Target, a DUF6152 family protein from Microvirga (possibly a single domain of it): MKYPLFGLFFSGALLTGGIAVAHHGWGSYDAARPISITSNVQRTSWENPHVTVVVSHQNKSWDAVLAPPFRMSARGLNPDLIKPGTPVQLEGYPSTRTDTEMRAERIIVGGKTYELR

Starting binder, a 124-residue nanobody (VHH): QVQLQESGGGLVQAGGSLRLSCTVSGRTSSNYDMGWFRQAAGKGREFVAAMIWSSGSTYHTDSVKGRFTISKDSAKNTMYLQMNSLKPEDTAVYYCAHEEDDELDDEEEDEVNWGQGTQVTVSS

The predicted pose of the binder on its target:
């Protein structure tokens, strides 16, 4: 069961039971076309609902959707490990809606593989 | 809905120890992560330690590694944070957190449940 996404950290009164300003689930990514991107992080956003990074792939900038901040932390990742300039490998699937977007099910950084799913 | 109840905070001298507890109740999936975050006065909430519940795998932030140990008692649905060698900079409100594994096909939304927090104060 989920509540509306407002980035809240409190148990305050429920404001709405039905609004989801949602990003799409895994069904919005094409599992038949796995993609692997090896690049340096250009930019990182460490925010709800998902951590994201911008990387270069095939001479284009790609938005890579990672796990939510809590899951990133629970798996041993932090903003310093994926700061701009960091070499990364992203494995996941391209968006069915946006040509230069992918969602990663794992990230390889610092010689270690992190499962994000 | 998952509910989290923290306990075990208090006032302790530097070098001392405390054990925090977080009891989980309510409906939850079979796959979830549990963790501890803390928030010092005037600061943002920062990660302390976490556990993947099913496997028992744990992670600790560097500043607490070797001093804090996250653990669980599955029969009691309780997570613990053993805090040893406490320092004044460990003073904060400590929050228990729960995040469900989002493997469902529904529209995804970040679903983190938080406890009300327990104060830990370390005097010099």
């Amino acid at each position: 069961m989920k509540y509306p996404l407002f980035g809240l950290f409190f148990s305050g009164a429920l404001l709405t039971g039905g609004i989801a300003v949602a990003h799409h689930g895994w069904g919005s990514y094409d599992a038949a076309r796995p993609i692997s991107i090896t690049s340096n992080v250009q930019r990182t956003s460490w925010e709800n609902p998902h951590v994201t990074v911008v990387v270069s792939h095939q001479n284009k900038s790609w938005d890579a959707v990672l796990a939510p901040p809590f899951r990133m932390s629970a798996r041993g990742l932090n903003p310093d490990l994926i700061k701009p300039g960091t070499p990364v490998q992203l494995e996941g699937y391209p968006s069915t809606r946006t040509d230069t977007e992918m969602r990663a099910e794992r990230i390889i950084v610092g010689g270690k593989t992190y499962e994000l799913r | 809905q998952v509910q989290l109840q923290e306990s075990g905070g208090g006032l302790v001298q530097a070098g001392g120890s405390l054990r925090l507890s977080c009891t989980v109740s309510g409906r939850t999936s079979s796959n979830y992560d549990m963790g501890w975050f803390r928030q010092a006065a005037g600061k943002g909430r920062e990660f302390v330690a976490a556990m993947i519940w099913s496997s028992g795998s744990t992670y600790h932030t560097d500043s607490v590694k070797g001093r804090f140990t996250i653990s669980k008692d599955s029969a009691k649905n309780t997570m613990y944070l053993q805090m040893n060698s406490l320092k004044p900079e460990d003073t904060a409100v400590y929050y228990c957190a729960h995040e469900e594994d989002d493997e469902l096909d529904d529209e995804e939304e970040d679903e983190v449940n938080w406890g009300q927090g327990t104060q830990v104060t370390v005097s010099s």

The site centred on a helical stretch of the target containing F70, R71, S73, A74 and R75, flanked by loop residues P68 and G76. It extended to H23, G25, W26, G27, P49, H50 and the strand residue R103. Residues are numbered sequentially along each chain, not by an antibody scheme. All structures and outcomes here were computed, and none comes from a binding experiment.

At the start, the binder's D33, F37, A97, E99 and V112 surrounded target F70, while its F47, A50, I52 and Y59 lay along target residues 73 to 76. Binder D33 formed a salt bridge with target R75, E99 and D102 with target R71, and E108 with target R103. Each candidate was built on, and compared with, the best design so far, called the template.

The first candidate carried L104V, at a CDR3 leucine that had no steady contact with the target. Predicted binding was unchanged, and the template stayed. Valine made no lasting contact either, so the shorter side chain presumably had little to gain or lose.

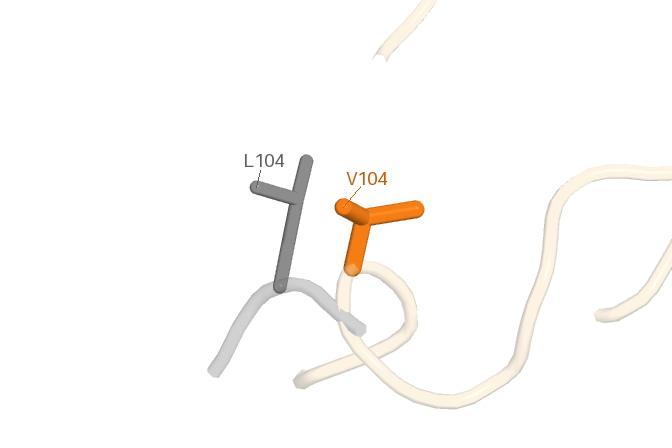
L104V has no target residue near enough to draw; close-ups show the old side chain in gray, the new one in orange and target residues in blue. Each close-up shows one of several predicted models, with close polar atoms joined by dashes; the discussion ignores those that don't recur across predictions.

D101L replaced a CDR3 aspartate that only grazed target R117. Computed binding went up, and this candidate became the template. The pose shifted, and L101 lay against target R71. Arginine has a hydrocarbon stem beneath its charged tip, so leucine probably offered useful nonpolar contact where the aspartate had contributed little.

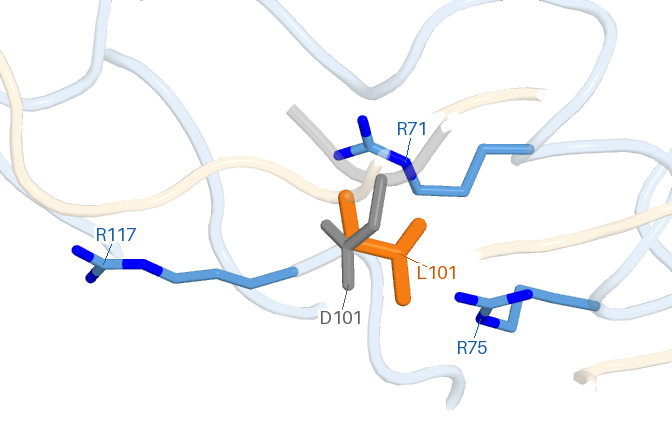
D101L is shown with target R71, R75 and R117.

L104V was then tried on the new template, where L104 still had no steady partner. The candidate scored about level with the template and was not kept. Although the pose moved, V104 again found no consistent contact.

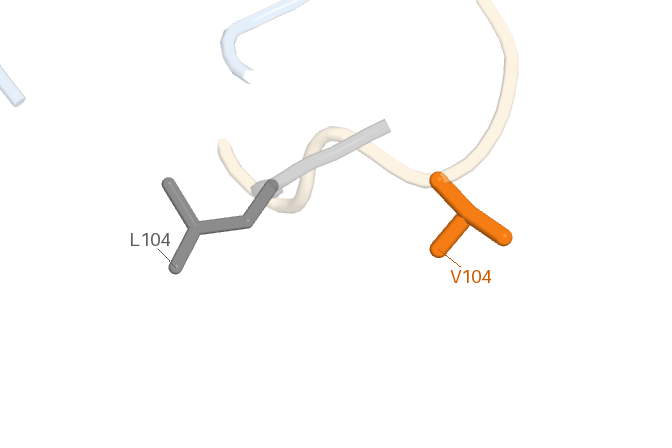
L104V is shown with the old binder laid onto the new pose and no target residue close enough to draw.

E99L changed a CDR3 glutamate that rested against target P68 and F70 and formed a salt bridge with R71. The modelled interaction got weaker. Leucine touched the same target residues, and the backbone of binder E100 gained a hydrogen bond to R71, but the salt bridge was gone. Nonpolar contact apparently could not replace the charge pairing here.

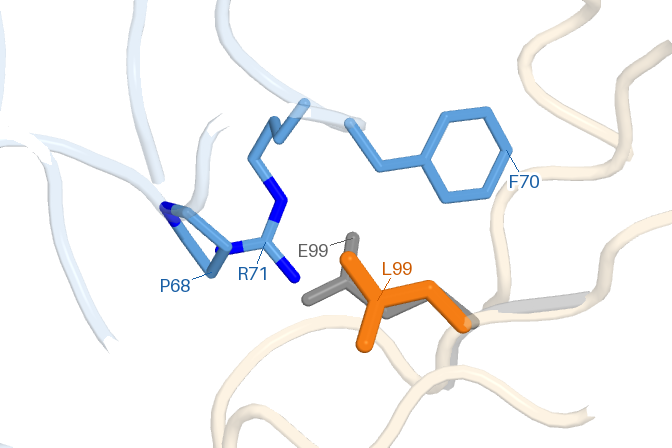
E99L is shown with target P68, F70 and R71.

E99P put proline in place of the same glutamate, the partner of target P68, F70 and R71. Predicted binding was greatly reduced. The complex could not be modelled with confidence, so there were no new contacts to read. Proline lacks both a charge and a backbone NH, and it may also have distorted the start of CDR3.

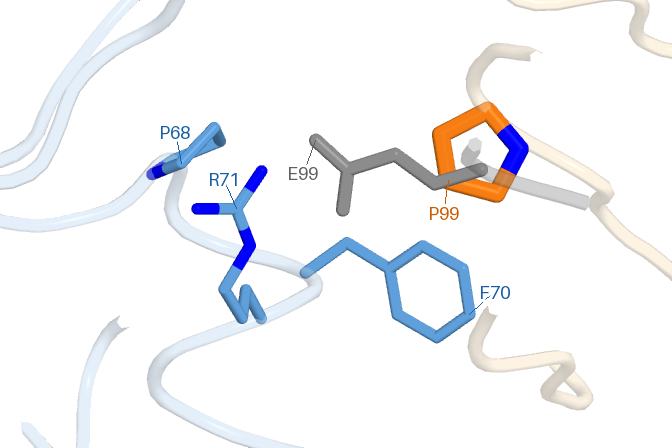
E99P is laid onto the earlier design's pose, beside target P68, F70 and R71.

I52L+E99S combined a substitution at that glutamate with one in CDR2, where I52 leaned on target R75. This candidate scored far below the template. In a shifted pose, L52 hardly reached R75, and S99 kept only the contact with F70. Losing the R71 salt bridge fitted the other results at position 99, though the cost could not be divided between the substitutions.

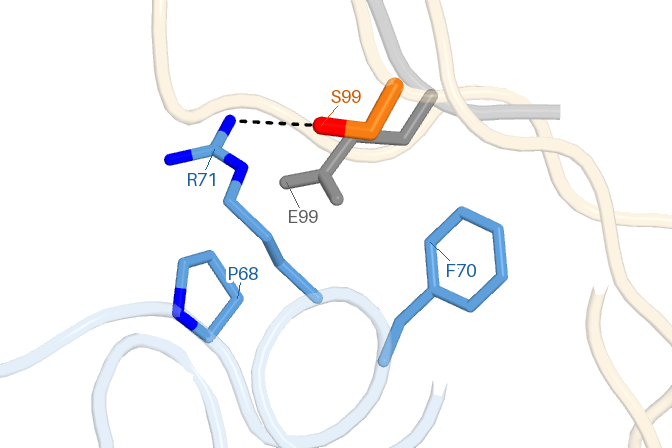
E99S is shown with target P68, F70 and R71.

D33G removed the side chain of a CDR1 aspartate that touched target F70 and paired with R75. Predicted affinity decreased sharply, and no reliable pose emerged. Glycine can supply neither the charge nor the side-chain packing, which suggested that D33 helped to anchor the binder on the helix.

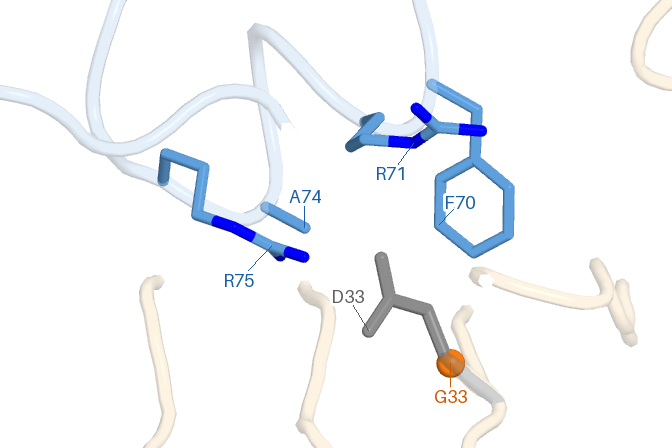
D33G is laid onto the earlier design's pose, beside target F70, R71, A74 and R75.

Y59T altered a CDR2 tyrosine that, in this template, sat against target G76. Predicted binding was improved, and the substitution was carried forward. T59 formed a hydrogen bond to the backbone of target A74, while binder E109 gained a salt bridge with target R103. Backbone carbonyls are often exposed at the end of a helix, so a small polar group may have suited this spot better than a bulky ring. The distant salt bridge may also have helped.

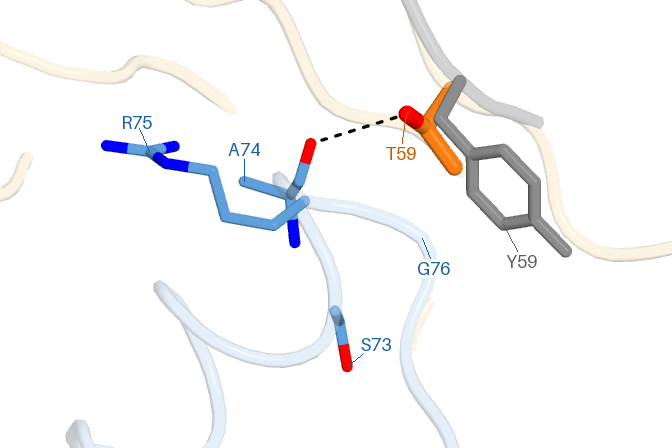
Y59T is shown with target S73, A74, R75 and G76, with the old binder laid onto the new pose.

E103R reversed the charge of a CDR3 glutamate that hydrogen-bonded to both the backbone and the side chain of target W26. Computed binding stayed about the same, and the template was retained. The new arginine had no steady contact with the target. The contacts did not explain why losing those hydrogen bonds cost so little.

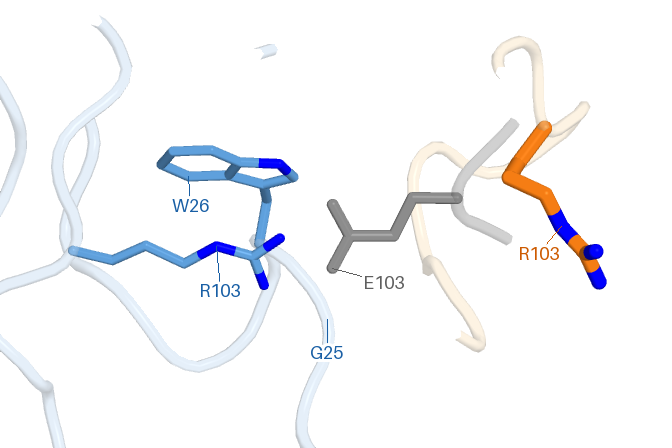
Binder substitution E103R is shown with target G25, W26 and R103.

D33N+E103D turned the aspartate at target F70 and R75 into an amide and shortened the glutamate bonded to target W26. The modelled interaction got much weaker. N33 still touched F70 but lacked the salt bridge, and binder I52 also lost its contact with R75. D103 had no steady partner, while binder E109 picked up a hydrogen bond to W26. Since position 103 had tolerated arginine, the missing charge at 33 was the likelier cause, although D33N was not tested alone.

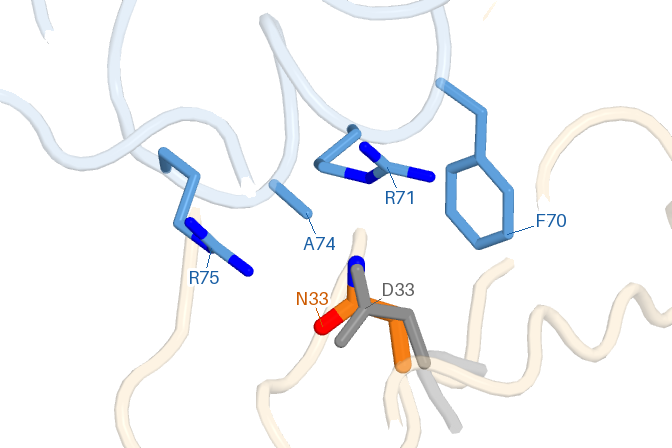
D33N is shown with target F70, R71, A74 and R75.

T59R+E109L replaced the threonine bonded to the backbone of target A74 and the CDR3 glutamate paired with target R103. Computed binding went down steeply. R59 lay against target R75 and G76 but brought a positive charge close to target K112. L109 touched target H24 and could form no salt bridge. Repulsion, the lost polar interactions or both could have been responsible.

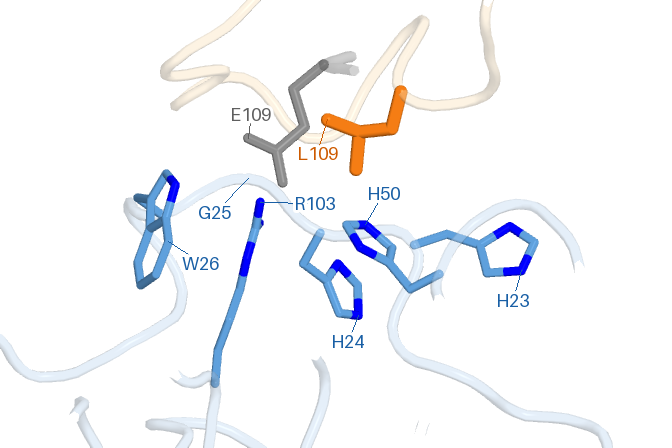
E109L is shown with target H23, H24, G25, W26, H50 and R103.

I52F+E109R placed an aromatic ring where isoleucine touched target R75, and a positive charge where glutamate paired with target R103. Predicted affinity decreased by a wide margin. Neither new side chain held a steady contact, and a new hydrogen bond from binder E108 to target H50 did not make up the loss. The ring may have fitted poorly, and arginine is an unlikely partner for another arginine, but the effects were not separated.

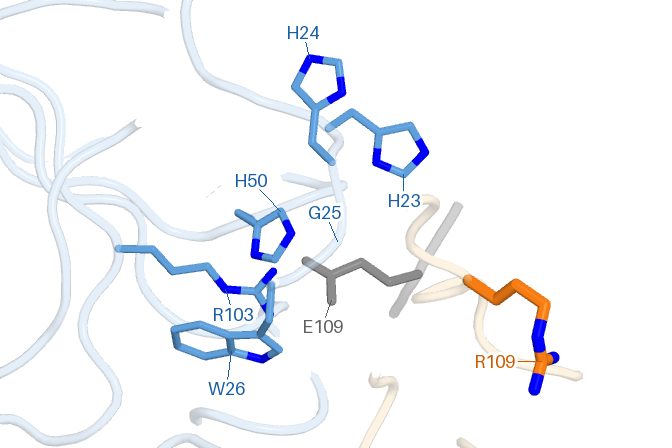
E109R is shown with target H23, H24, G25, W26, H50 and R103.

T59Q+L104V changed the threonine bonded to target A74, along with the leucine that lacked a steady contact. Predicted affinity increased, and both substitutions entered the template. Q59 gave up the backbone hydrogen bond but lay along target A74, R75 and G76, while V104 remained without a partner. L104V alone had made no difference on earlier templates, so glutamine was the more probable source of the gain. Its longer, neutral side chain may have covered the helix end more fully.

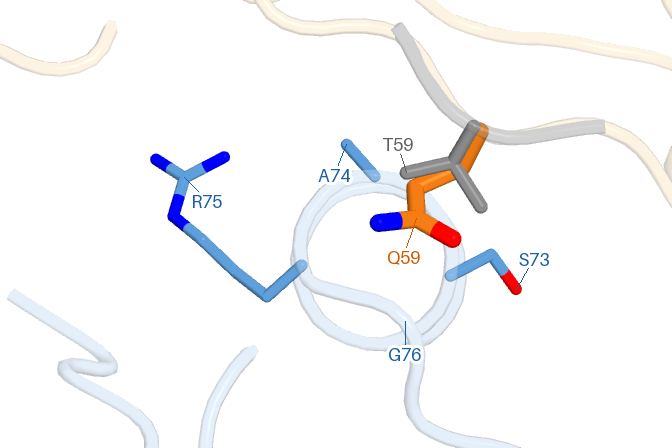
T59Q is shown with target S73, A74, R75 and G76.

I52K put a lysine in place of the isoleucine resting on target R75. Predicted binding was reduced. K52 set its positive charge near R75, and although binder F47 gained contact with target A74, repulsion in place of nonpolar packing probably outweighed that.

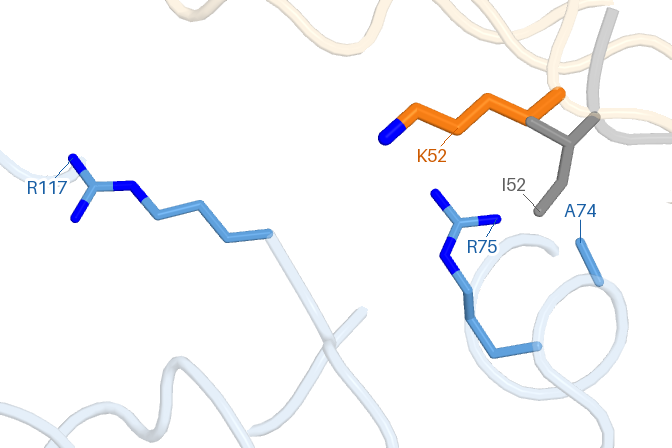
I52K is shown with target A74, R75 and R117.

D33R reversed the charge of the aspartate that touched target F70 and paired with R75. The candidate scored far below the template, and its placement on the target was too uncertain to interpret. A long, positive side chain would be expected to crowd this spot and repel R75. Like glycine and asparagine, it also lacked the negative charge.

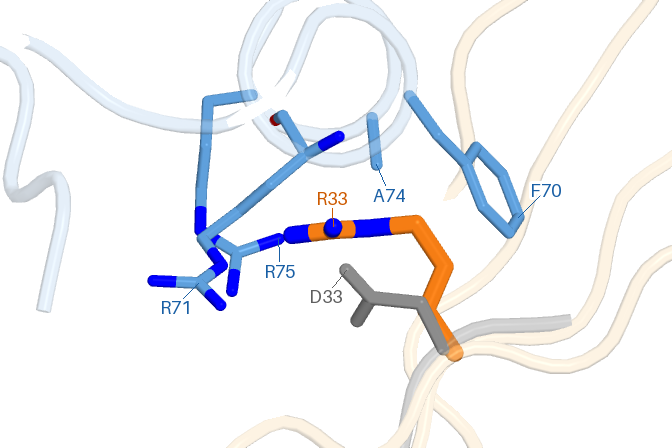
D33R is laid onto the earlier design's pose, beside target F70, R71, A74 and R75.

D106I+E109I made two acidic CDR3 residues hydrophobic, where D106 had touched target G27 and E109 now lay against target H23. Computed binding went down. I106 formed a backbone-to-backbone hydrogen bond with target G25, but I109 only brushed H23, and binder E103 lost its packing against target W26. The loop seemed to fit this edge of the site less well, though neither substitution could be singled out.

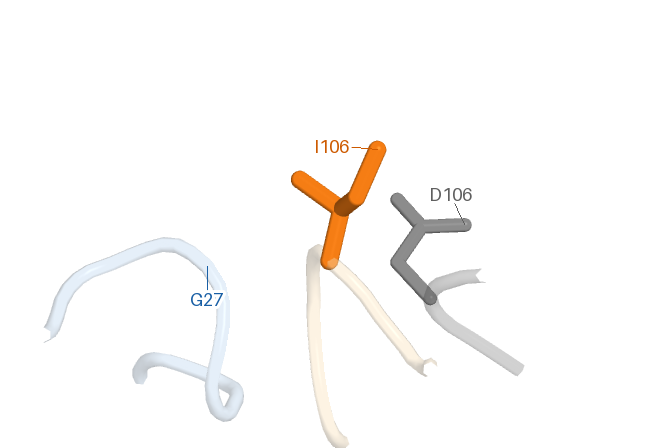
D106I is shown with target G27.

D110N neutralised a CDR3 aspartate that sat against target H50 and hydrogen-bonded to it. Predicted binding was essentially unchanged, so the template stayed. N110 was left just grazing target H23, while binder E109 took over the hydrogen bond to H50. A neighbour in this acidic loop had apparently compensated.

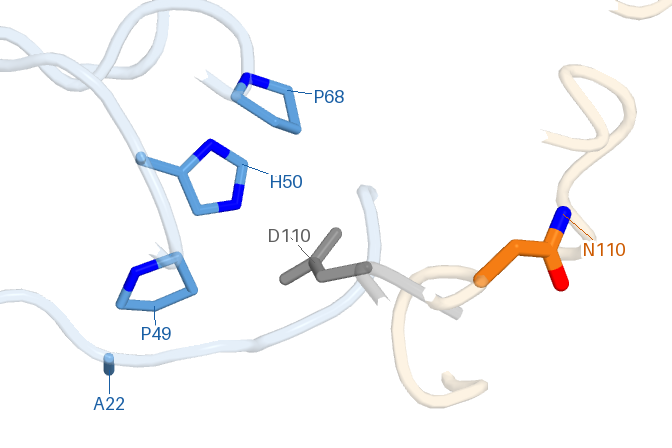
D110N is shown with target A22, P49, H50 and P68.

A97W greatly enlarged an alanine at the base of CDR3 that touched target F70. The modelled interaction became far weaker. W97 still contacted F70, but the binder adopted a different pose. The space around F70 was probably too tight for tryptophan in the original arrangement.

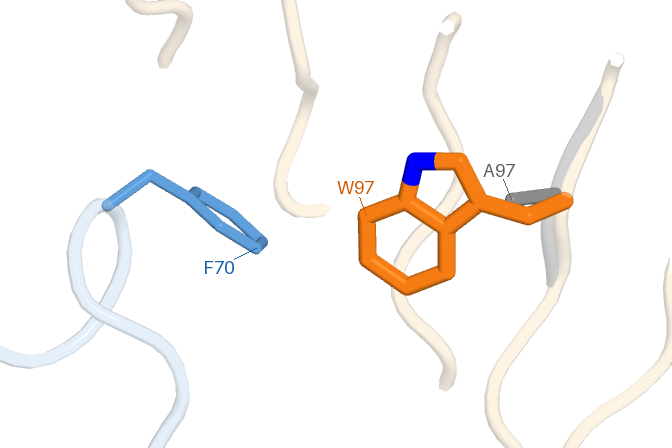
A97W is shown with target F70, with the old binder laid onto the new pose.

The best design overall was the template from T59Q+L104V, which differed from the start by Y59Q+D101L+L104V. It scored far above the starting binder, and its interface was predicted with moderate confidence.

Final binder: QVQLQESGGGLVQAGGSLRLSCTVSGRTSSNYDMGWFRQAAGKGREFVAAMIWSSGSTQHTDSVKGRFTISKDSAKNTMYLQMNSLKPEDTAVYYCAHEELDEVDDEEEDEVNWGQGTQVTVSS

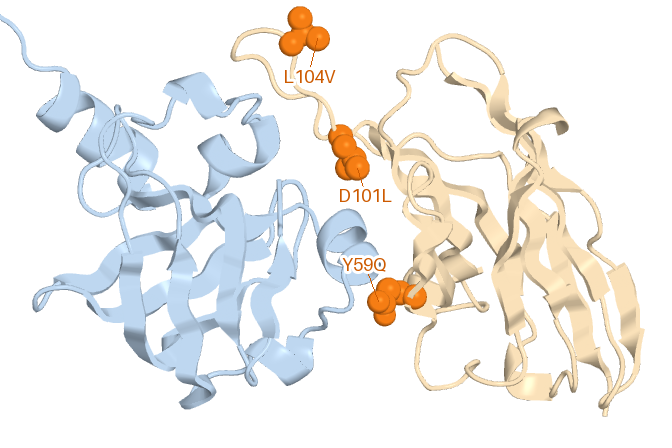
The whole final complex is shown with the target in pale blue, the binder in pale orange and the side chains that differ from the start as orange spheres.

For this target, the predictions favoured a binder that enclosed F70 and supplied acidic partners for the neighbouring arginines: D33 for target R75 and E99 for target R71. Every candidate that gave up either charge had lower predicted binding. Around F70, binder position 97 did better with alanine than with tryptophan, alongside F37 and V112, which were never varied. Nonpolar contact with the arginines was favoured in addition to the salt bridges, through binder I52 on R75 and L101 on R71. At binder position 59, a neutral polar side chain suited the helix end, with glutamine in the best design.

The acidic stretch of CDR3 facing target H23, W26, H50 and R103 was more forgiving, as single substitutions at binder positions 103, 104 and 110 left predicted binding about the same. Every candidate that replaced binder E109 fared worse, but each carried a second substitution, so the case for keeping it was tentative. The predictions argued against positive charge near target R75, bulk at binder position 97, and trading the salt bridges of D33 or E99 for packing alone.